# Editing a nanobody against mannose-6-phosphate isomerase

The starting design is a 119-residue nanobody that rests its CDR2 and CDR3 loops on mannose-6-phosphate isomerase from Candidatus Peregrinibacteria. All structures and outcomes here are computed predictions about the interface, not measurements.

Starting nanobody: EVQLVESGGGLVKPGGSLRLSCAASGFTLNTYTMAWFRQAPGKEREFVSKINILGFSKYADSVKGRFTISRDNAKNSLYLQMNSLRAEDTAVYYCARSNYRGMDLSWIWGQGTLVTVSS

Target: MFPVLTNKAMKLRIEEAVAVLKEPWSPVEIGWFNDQVIRLALFRGEYHWHIHEREDEAFLVHNGKLTIQLRDRENIVLHAGEMGVVPKGTEHCPKCEKDTYVLMIEPATLQSEGDR

The two are predicted to dock like this:
Amino acid sequence: MFPVLTNKAMKLRIEEAVAVLKEPWSPVEIGWFNDQVIRLALFRGEYHWHIHEREDEAFLVHNGKLTIQLRDRENIVLHAGEMGVVPKGTEHCPKCEKDTYVLMIEPATLQSEGDR
Amino acid sequence: EVQLVESGGGLVKPGGSLRLSCAASGFTLNTYTMAWFRQAPGKEREFVSKINILGFSKYADSVKGRFTISRDNAKNSLYLQMNSLRAEDTAVYYCARSNYRGMDLSWIWGQGTLVTVSS
């Protein structure tokens, strides 16, 4: 017979999620598809250098301007509406000069206990 | 202070149903991702279901179509309706709230409620 529909199509309103962001660097998960997750966070100032050994990570700037610093490579600068992909194994550090709202599109494994 | 208190566990026969509740206090439930996890004896705690701030929900494959997560914002409570229960659903069930320290997700856990599915 019919299971309860748990995979129905959903519209995501990014601004509704922005409204509940309280702290910088504290993502909320706003969508899930396949083994991927869409996270939204407020970026403020400079994060720390880190590496995801097993996952690529996409960044999409909703509002503001993001600089993704890359170890030994040219930085990626993203304005609102732009996106970049940091491949797995690439050490990087996001920074911004003004409050920037960023979507991260990434495998769900990236958030399970993190990398070393 | 943040608290999560589960209830509704018990003994049920295979094919039966239970409804778990989680009363939340110290925070507004619908401003965080809320989840259910479970831990069977001798096993690691495993994901069961989660619901985000926009009402979007996700389920582990093993429970999809049988379990339904929901919330009541007026009562600040999270629920898990469990139907068509199987022996392998026997576990302690935990209510959880997302807890980000920087960009690292962790969970705030309740004390758990035992569900036993047995003939």
């Amino acid at each position: 017979m019919f299971p309860v529909l748990t995979n129905k199509a959903m519209k995501l309103r990014i601004e509704e999620a922005v409204a509940v962001l309280k702290e910088p660097w504290s993502p909320v998960e706003i969508g899930w598809f396949n083994d991927q997750v869409i996270r939204l966070a407020l970026f403020r100032g400079e994060y720390h250098w880190h590496i995801h050994e097993r996952e690529d990570e996409a960044f999409l700037v909703h509002n503001g301007k993001l600089t993704i610093q890359l170890r030994d490579r040219e930085n990626i600068v993203l304005h609102a509406g732009e996106m970049g992909v940091v491949p797995k194994g690439t050490e990087h550090c996001p920074k911004c000069e003004k409050d920037t709202y960023v979507l991260m599109i990434e495998p769900a494994t990236l958030q399970s206990e993190g990398d070393r | 202070e943040v608290q999560l208190v589960e209830s509704g566990g018990g003994l049920v026969k295979p094919g039966g149903s239970l409804r778990l509740s989680c009363a939340a206090s110290g925070f507004t439930l619908n401003t965080y991702t809320m989840a259910w996890f479970r831990q069977a004896p001798g096993k690691e705690r495993e994901f069961v279901s989660k619901i985000n701030i926009l009402g979007f929900s996700k389920y582990a494959d093993s429970v999809k179509g049988r379990f339904t997560i929901s919330r009541d914002n007026a009562k600040n409570s999270l629920y898990l309706q469990m139907n068509s229960l199987r022996a392998e659903d026997t576990a302690v069930y935990y209510c959880a709230r997302s807890n980000y320290r920087g960009m690292d997700l962790s969970w705030i856990w309740g004390q758990g409620t035992l569900v036993t599915v047995s003939s």

Numbering is sequential along each chain, with no antibody scheme. In the binder's CDR2, K50 forms a salt bridge with target E29 and joins N52, F56 and K58 around target W32, while I53 lies against target A17, V20 and V28. In CDR3, Y100 hydrogen-bonds to target R39, and M103 nestles among target W25, P27, F43, Y47 and M104.

Each mutant is made from the best nanobody so far, called the parent.

## 1. G102→N

Q: Binder G102 grazes target W25, S26, P27 and Y47. Does G102→N do anything to predicted binding?

A: Yes, it weakens it. No reliable pose emerges, so the cause is uncertain, but this loop may favor glycine's backbone freedom.

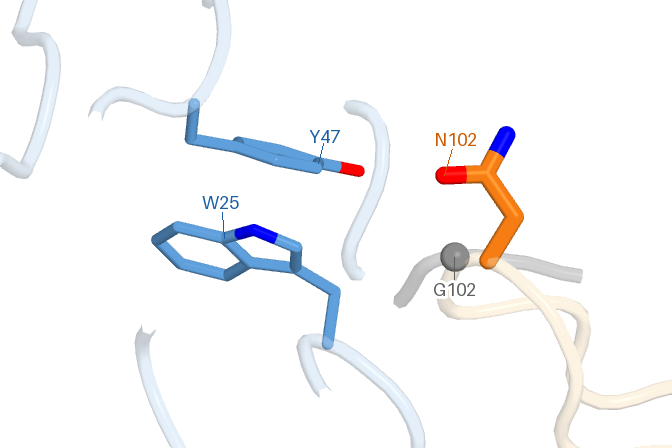
G102→N near target W25 and Y47, with the old side chain gray, the new one orange and target residues blue. Dashes in these pictures mark polar contacts in a single prediction; the text goes by what most predictions agree on, which may be fewer bonds.

## 2. L54→F

Q: Binder L54 only brushes target M10, L12, E16, A17 and I30. Would swapping in L54→F be an upgrade?

A: Yes, a predicted upgrade, and this becomes the parent. F54 packs against target L12, A17, V20 and I30. The larger ring probably fills this hydrophobic patch better, outweighing losses such as binder M103's backbone hydrogen bond to target Y47.

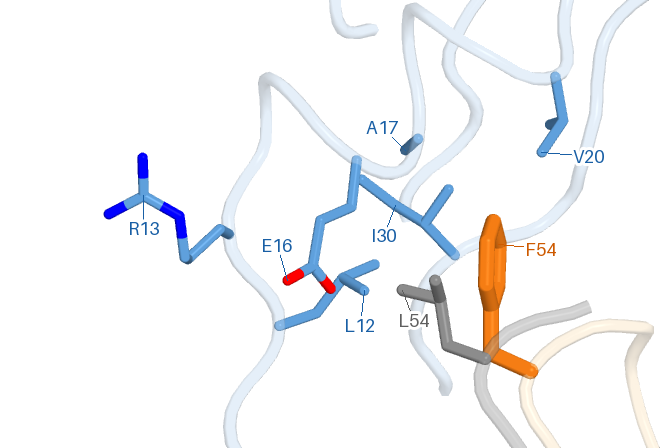
L54→F among target L12, A17, V20 and I30.

## 3. F54→L and D104→P

Q: Binder F54 occupies that patch, while D104 hydrogen-bonds to the backbone of target S112 and E113, close to the latter's negative charge. Can the F54→L, D104→P mutant out-bind the parent?

A: No, it is predicted to fall far short, with no dependable pose. Undoing the previous gain likely hurts, and proline may add backbone strain.

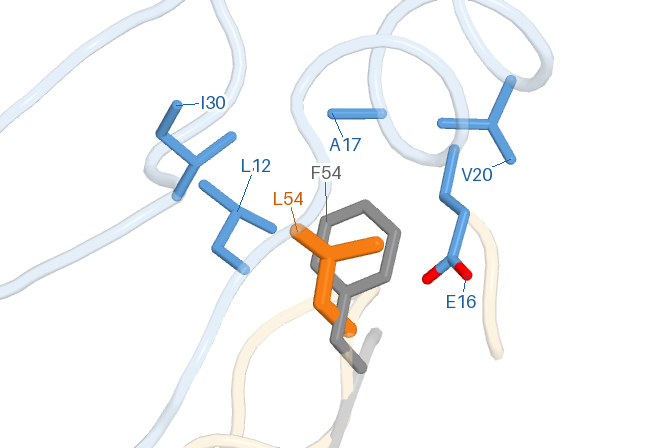
F54→L beside target L12, A17, V20 and I30.

## 4. M103→V

Q: Binder M103 touches target W25, P27, F43, Y47, M104 and S112. Does M103→V affect binding at all?

A: Yes, it greatly weakens predicted binding. The nanobody cannot be placed with confidence. Short, branched valine probably cannot reach into the pocket as flexible methionine does.

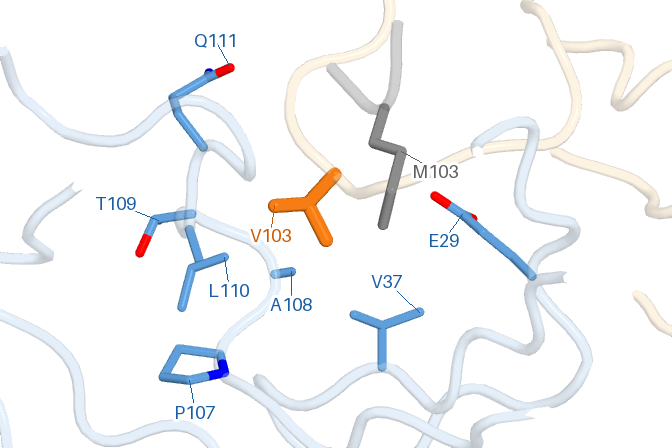
M103→V laid onto the parent's pose, with target E29, V37 and P107 through Q111.

## 5. K50→M

Q: Binder K50 pairs with target E29 and leans on target W32. Suppose someone swapped in K50→M. Would that be an upgrade?

A: Yes, a computed upgrade, and it is carried forward. M50 still touches target W32, while target E29 gains a hydrogen bond from binder T33 and packing from binder Y100. These new partners may more than repay the lost salt bridge.

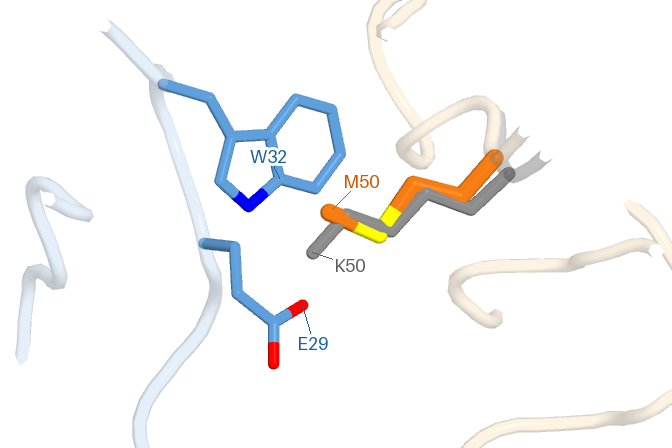
K50→M beside target E29 and W32.

## 6. F54→V and G55→N

Q: Binder F54 contacts target L12, A17, V20 and I30, and G55 skims target M10. Can a mutant with F54→V and G55→N beat the parent?

A: No, its predicted binding is far weaker and its pose unresolved. Valine may underfill the patch, or losing glycine may distort the turn.

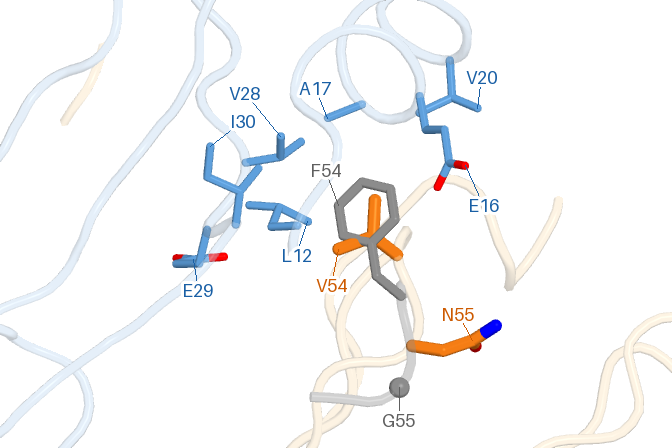
F54→V and G55→N near target L12, A17, V20 and I30.

## 7. G102→A

Q: Binder G102 lightly touches target W25, S26 and P27. Does G102→A make any difference?

A: Yes, predicted binding drops sharply, and no trustworthy pose results. Since even a methyl group hurts, backbone shape may matter more here than side-chain size.

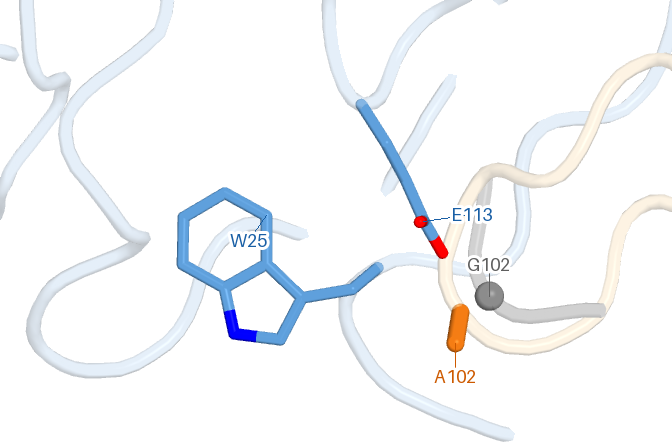
G102→A with target W25 and E113.

## 8. F54→I and Y100→W

Q: Binder F54 sits in the hydrophobic patch, while Y100 touches target P27 and hydrogen-bonds to target E29. Would F54→I with Y100→W be an upgrade?

A: No, a large predicted downgrade, without a convincing pose. Losing the phenylalanine ring, the tyrosine hydroxyl or both could be responsible.

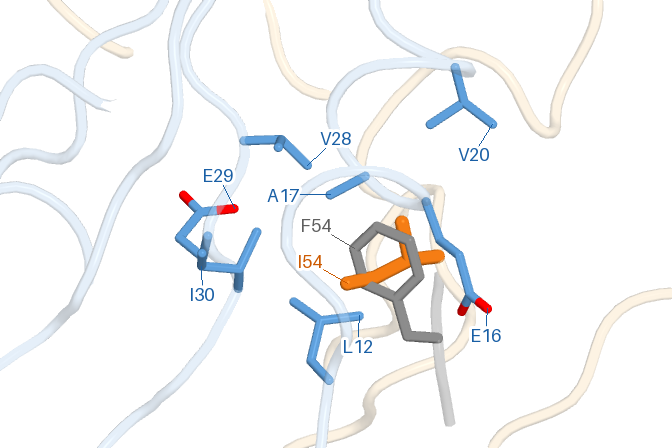
F54→I among target L12, A17, V20 and I30.

## 9. T33→W and F56→H

Q: Binder T33, in CDR1, hydrogen-bonds to target E29 and touches target W32. Binder F56 rests on target M10 and L12. Can the T33→W, F56→H mutant out-bind the parent?

A: No, it falls short in the prediction. W33 meets target E29 and V37, H56 keeps only target M10, and the pose shifts, bringing binder F37, F47 and W107 against target L110. The new packing apparently fails to offset what is lost.

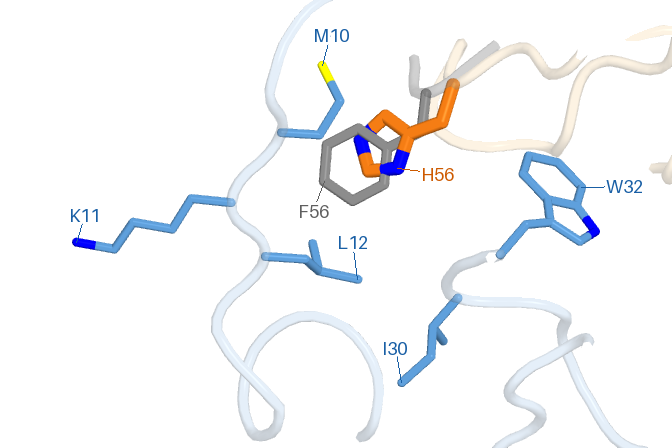
F56→H near target M10, L12 and W32.

## 10. M50→D and F54→R

Q: Binder M50 lies against target W32, and F54 against target L12, A17, V20 and I30. Do M50→D and F54→R change binding?

A: Yes, modelled binding is much weaker, and the placement is uncertain. Aspartate may repel target E29, and arginine would bring charge into a nonpolar patch.

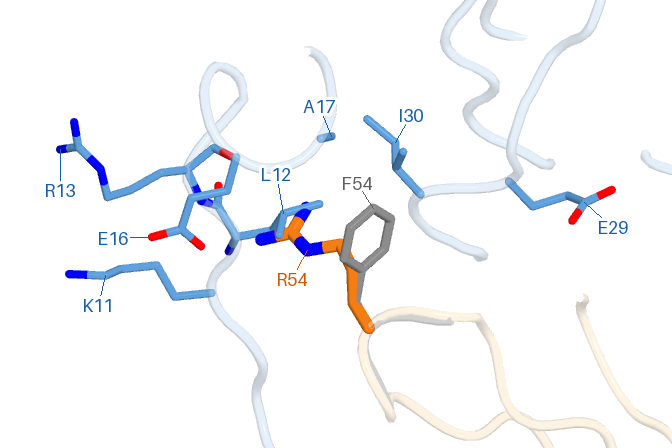
F54→R laid onto the parent's pose, with target L12, R13, E16, A17 and I30.

## 11. F56→Q and D104→Y

Q: Binder F56 contacts target M10 and L12, while D104 now only grazes target Q111 and S112. Would swapping in F56→Q and D104→Y be an upgrade?

A: Yes, a predicted upgrade, and both edits enter the parent. In a shifted pose, Q56 touches target M10 and W32 and hydrogen-bonds to the latter's backbone, while Y104 meets target G114. Binder T33 loses its bond to target E29. Glutamine's new bond and the removal of a charge near target E113 could each help.

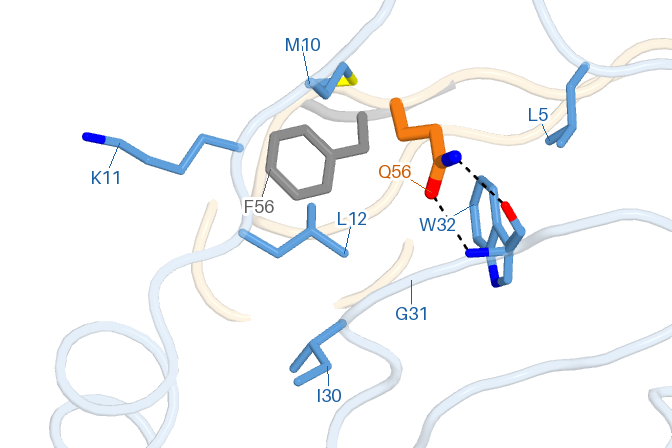
F56→Q beside target M10, G31 and W32.

## 12. T31→F

Q: Binder T31, in CDR1, touches target V20 and hydrogen-bonds to target K22. Can the T31→F mutant out-bind the parent?

A: No, it is expected to fall short. F31 still touches target V20 but has no hydroxyl for target K22, which likely explains the loss.

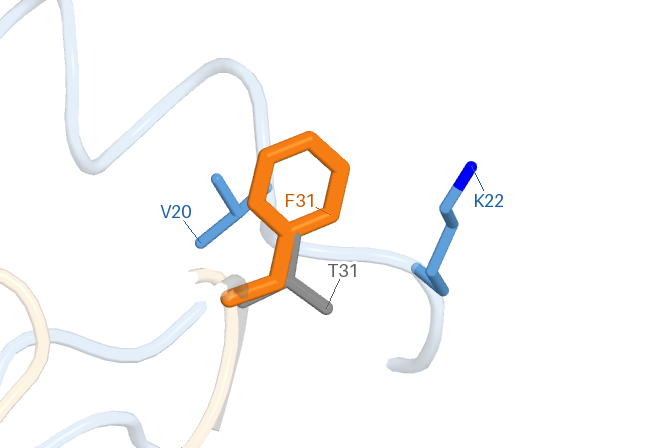
T31→F beside target V20 and K22.

## 13. M50→K and N52→F

Q: Binder M50 and N52 both lean on target W32. Do M50→K and N52→F do anything to binding?

A: Yes, they strengthen predicted binding, and this becomes the parent. The pose shifts, F52 spreads across target E29, G31 and W32, and binder T33 regains its bond to target E29, which K50 hardly reaches. A flat ring plausibly suits the strand surface left open at target G31, though neither edit is isolated here.

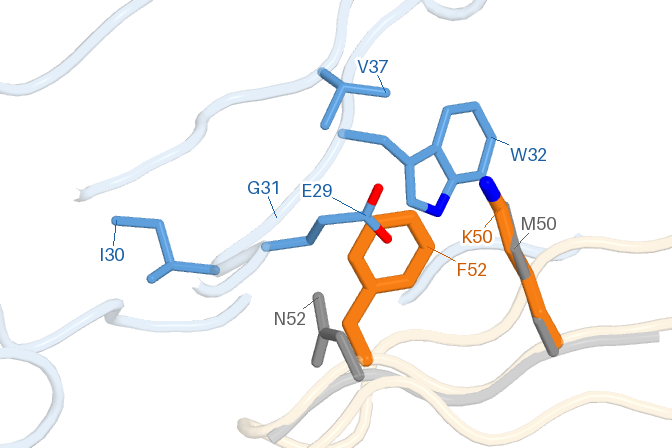
N52→F and M50→K near target E29, G31 and W32.

## 14. Q56→F and G102→N

Q: Binder Q56 touches target M10 and G31 and hydrogen-bonds to target N7 and the backbone of target W32. Binder G102's backbone bonds to target W25 and Y47. Would Q56→F with G102→N be an upgrade?

A: No, a computed downgrade. N102 keeps the backbone bonds. F56 packs against target M10, L12 and G31 but cannot make glutamine's hydrogen bonds, a possible source of the loss.

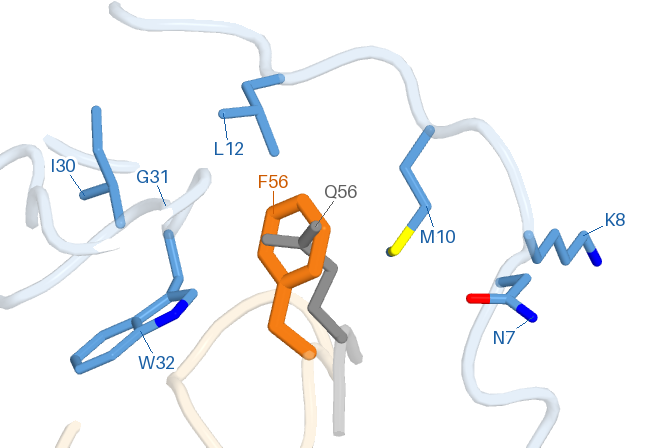
Q56→F among target N7, M10, L12, G31 and W32.

## 15. F52→D and S57→E

Q: Binder F52 covers target E29, G31 and W32, and S57's backbone hydrogen-bonds to target W32. Can the F52→D, S57→E mutant beat the parent?

A: No, its predicted binding falls far short. D52 retains only target W32, E57 merely brushes target T6 and W32, and binder I53 loses target V28 and I30. Reduced packing and added negative charge near target E29 may both contribute.

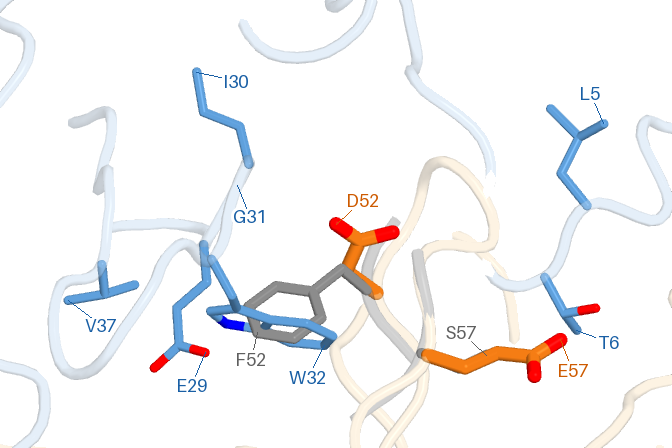
F52→D and S57→E with target T6, E29, G31 and W32.

## 16. Q56→F

Q: Binder Q56 hydrogen-bonds to target N7 and W32. Does Q56→F alone affect binding?

A: Yes, it greatly weakens predicted binding. F56 touches target M10 and G31, but glutamine's bonds vanish, as does binder S57's bond to target W32. This pose seems to depend on that polar network. The contacts do not clearly explain why the loss is milder alongside G102→N.

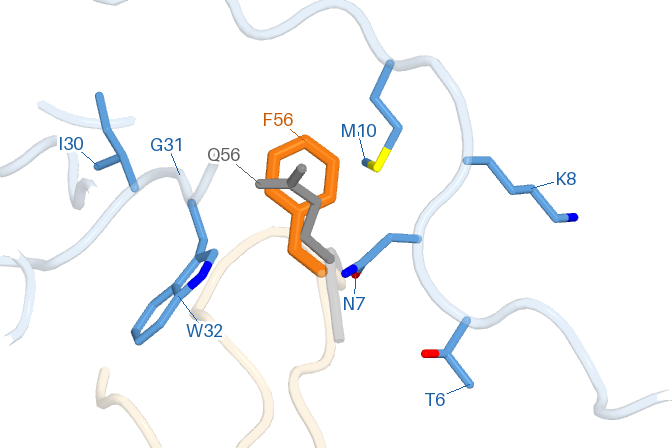
Q56→F near target N7, M10, G31 and W32.

## 17. T31→L

Q: Binder T31 rests on target V20 and hydrogen-bonds to target K22. Suppose someone swapped in T31→L. Would that be an upgrade?

A: No, a predicted downgrade. Like phenylalanine, leucine keeps target V20 and loses the bond to target K22, suggesting that the hydroxyl matters more than bulk.

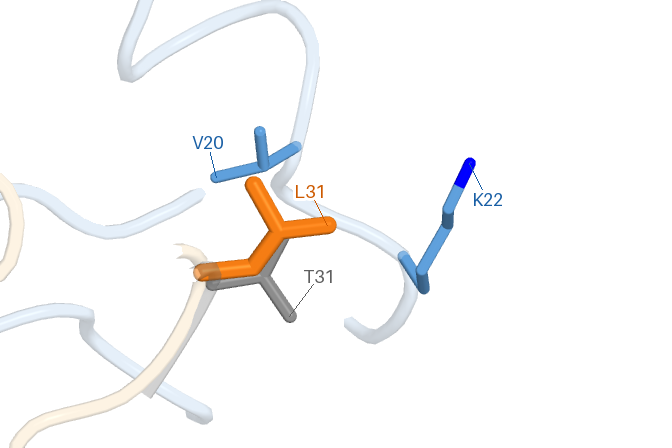
T31→L beside target V20 and K22.

## The resulting design

Mutant 13 is the best overall, with a confidently modelled interface and far better predicted binding than the start. It carries N52→F, L54→F, F56→Q and D104→Y, with position 50 back to lysine.

Final nanobody: EVQLVESGGGLVKPGGSLRLSCAASGFTLNTYTMAWFRQAPGKEREFVSKIFIFGQSKYADSVKGRFTISRDNAKNSLYLQMNSLRAEDTAVYYCARSNYRGMYLSWIWGQGTLVTVSS

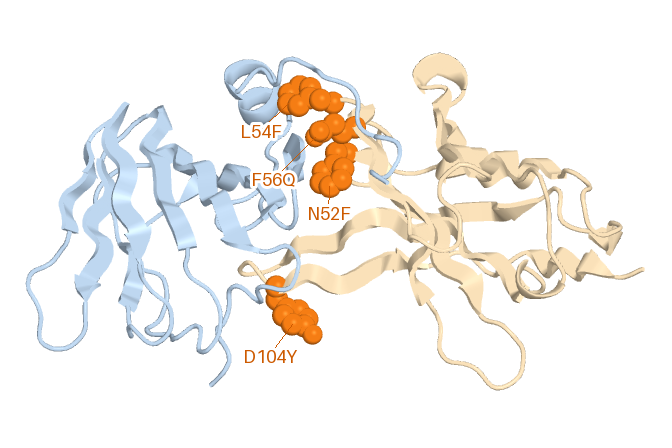
The final complex, with the target pale blue, the binder pale orange and side chains that differ from the start as orange spheres.

## What this target wants from a binder

In CDR2, the predictions favor aromatic packing beside a polar anchor. Binder F54 fills the patch around target L12, A17 and I30, F52 covers the strand at target G31, and Q56 hydrogen-bonds to target N7 and W32. The salt bridge from binder position 50 appears dispensable.

In CDR3, they favor glycine at 102 and a long, flexible methionine at 103 for the pocket by target W25 and Y47. Binder T31, T33 and Y100 supply hydroxyls to the charged target residues K22, E29 and R39. Support for binder T33, F52, Y100 and Y104 is less direct, since those positions change only in paired edits.

The predictions argue against hydrophobic replacements for binder T31 or Q56 and against shrinking F54 or M103. Paired edits also suggest keeping acidic side chains away from target E29 and W32, and charge out of the hydrophobic patch.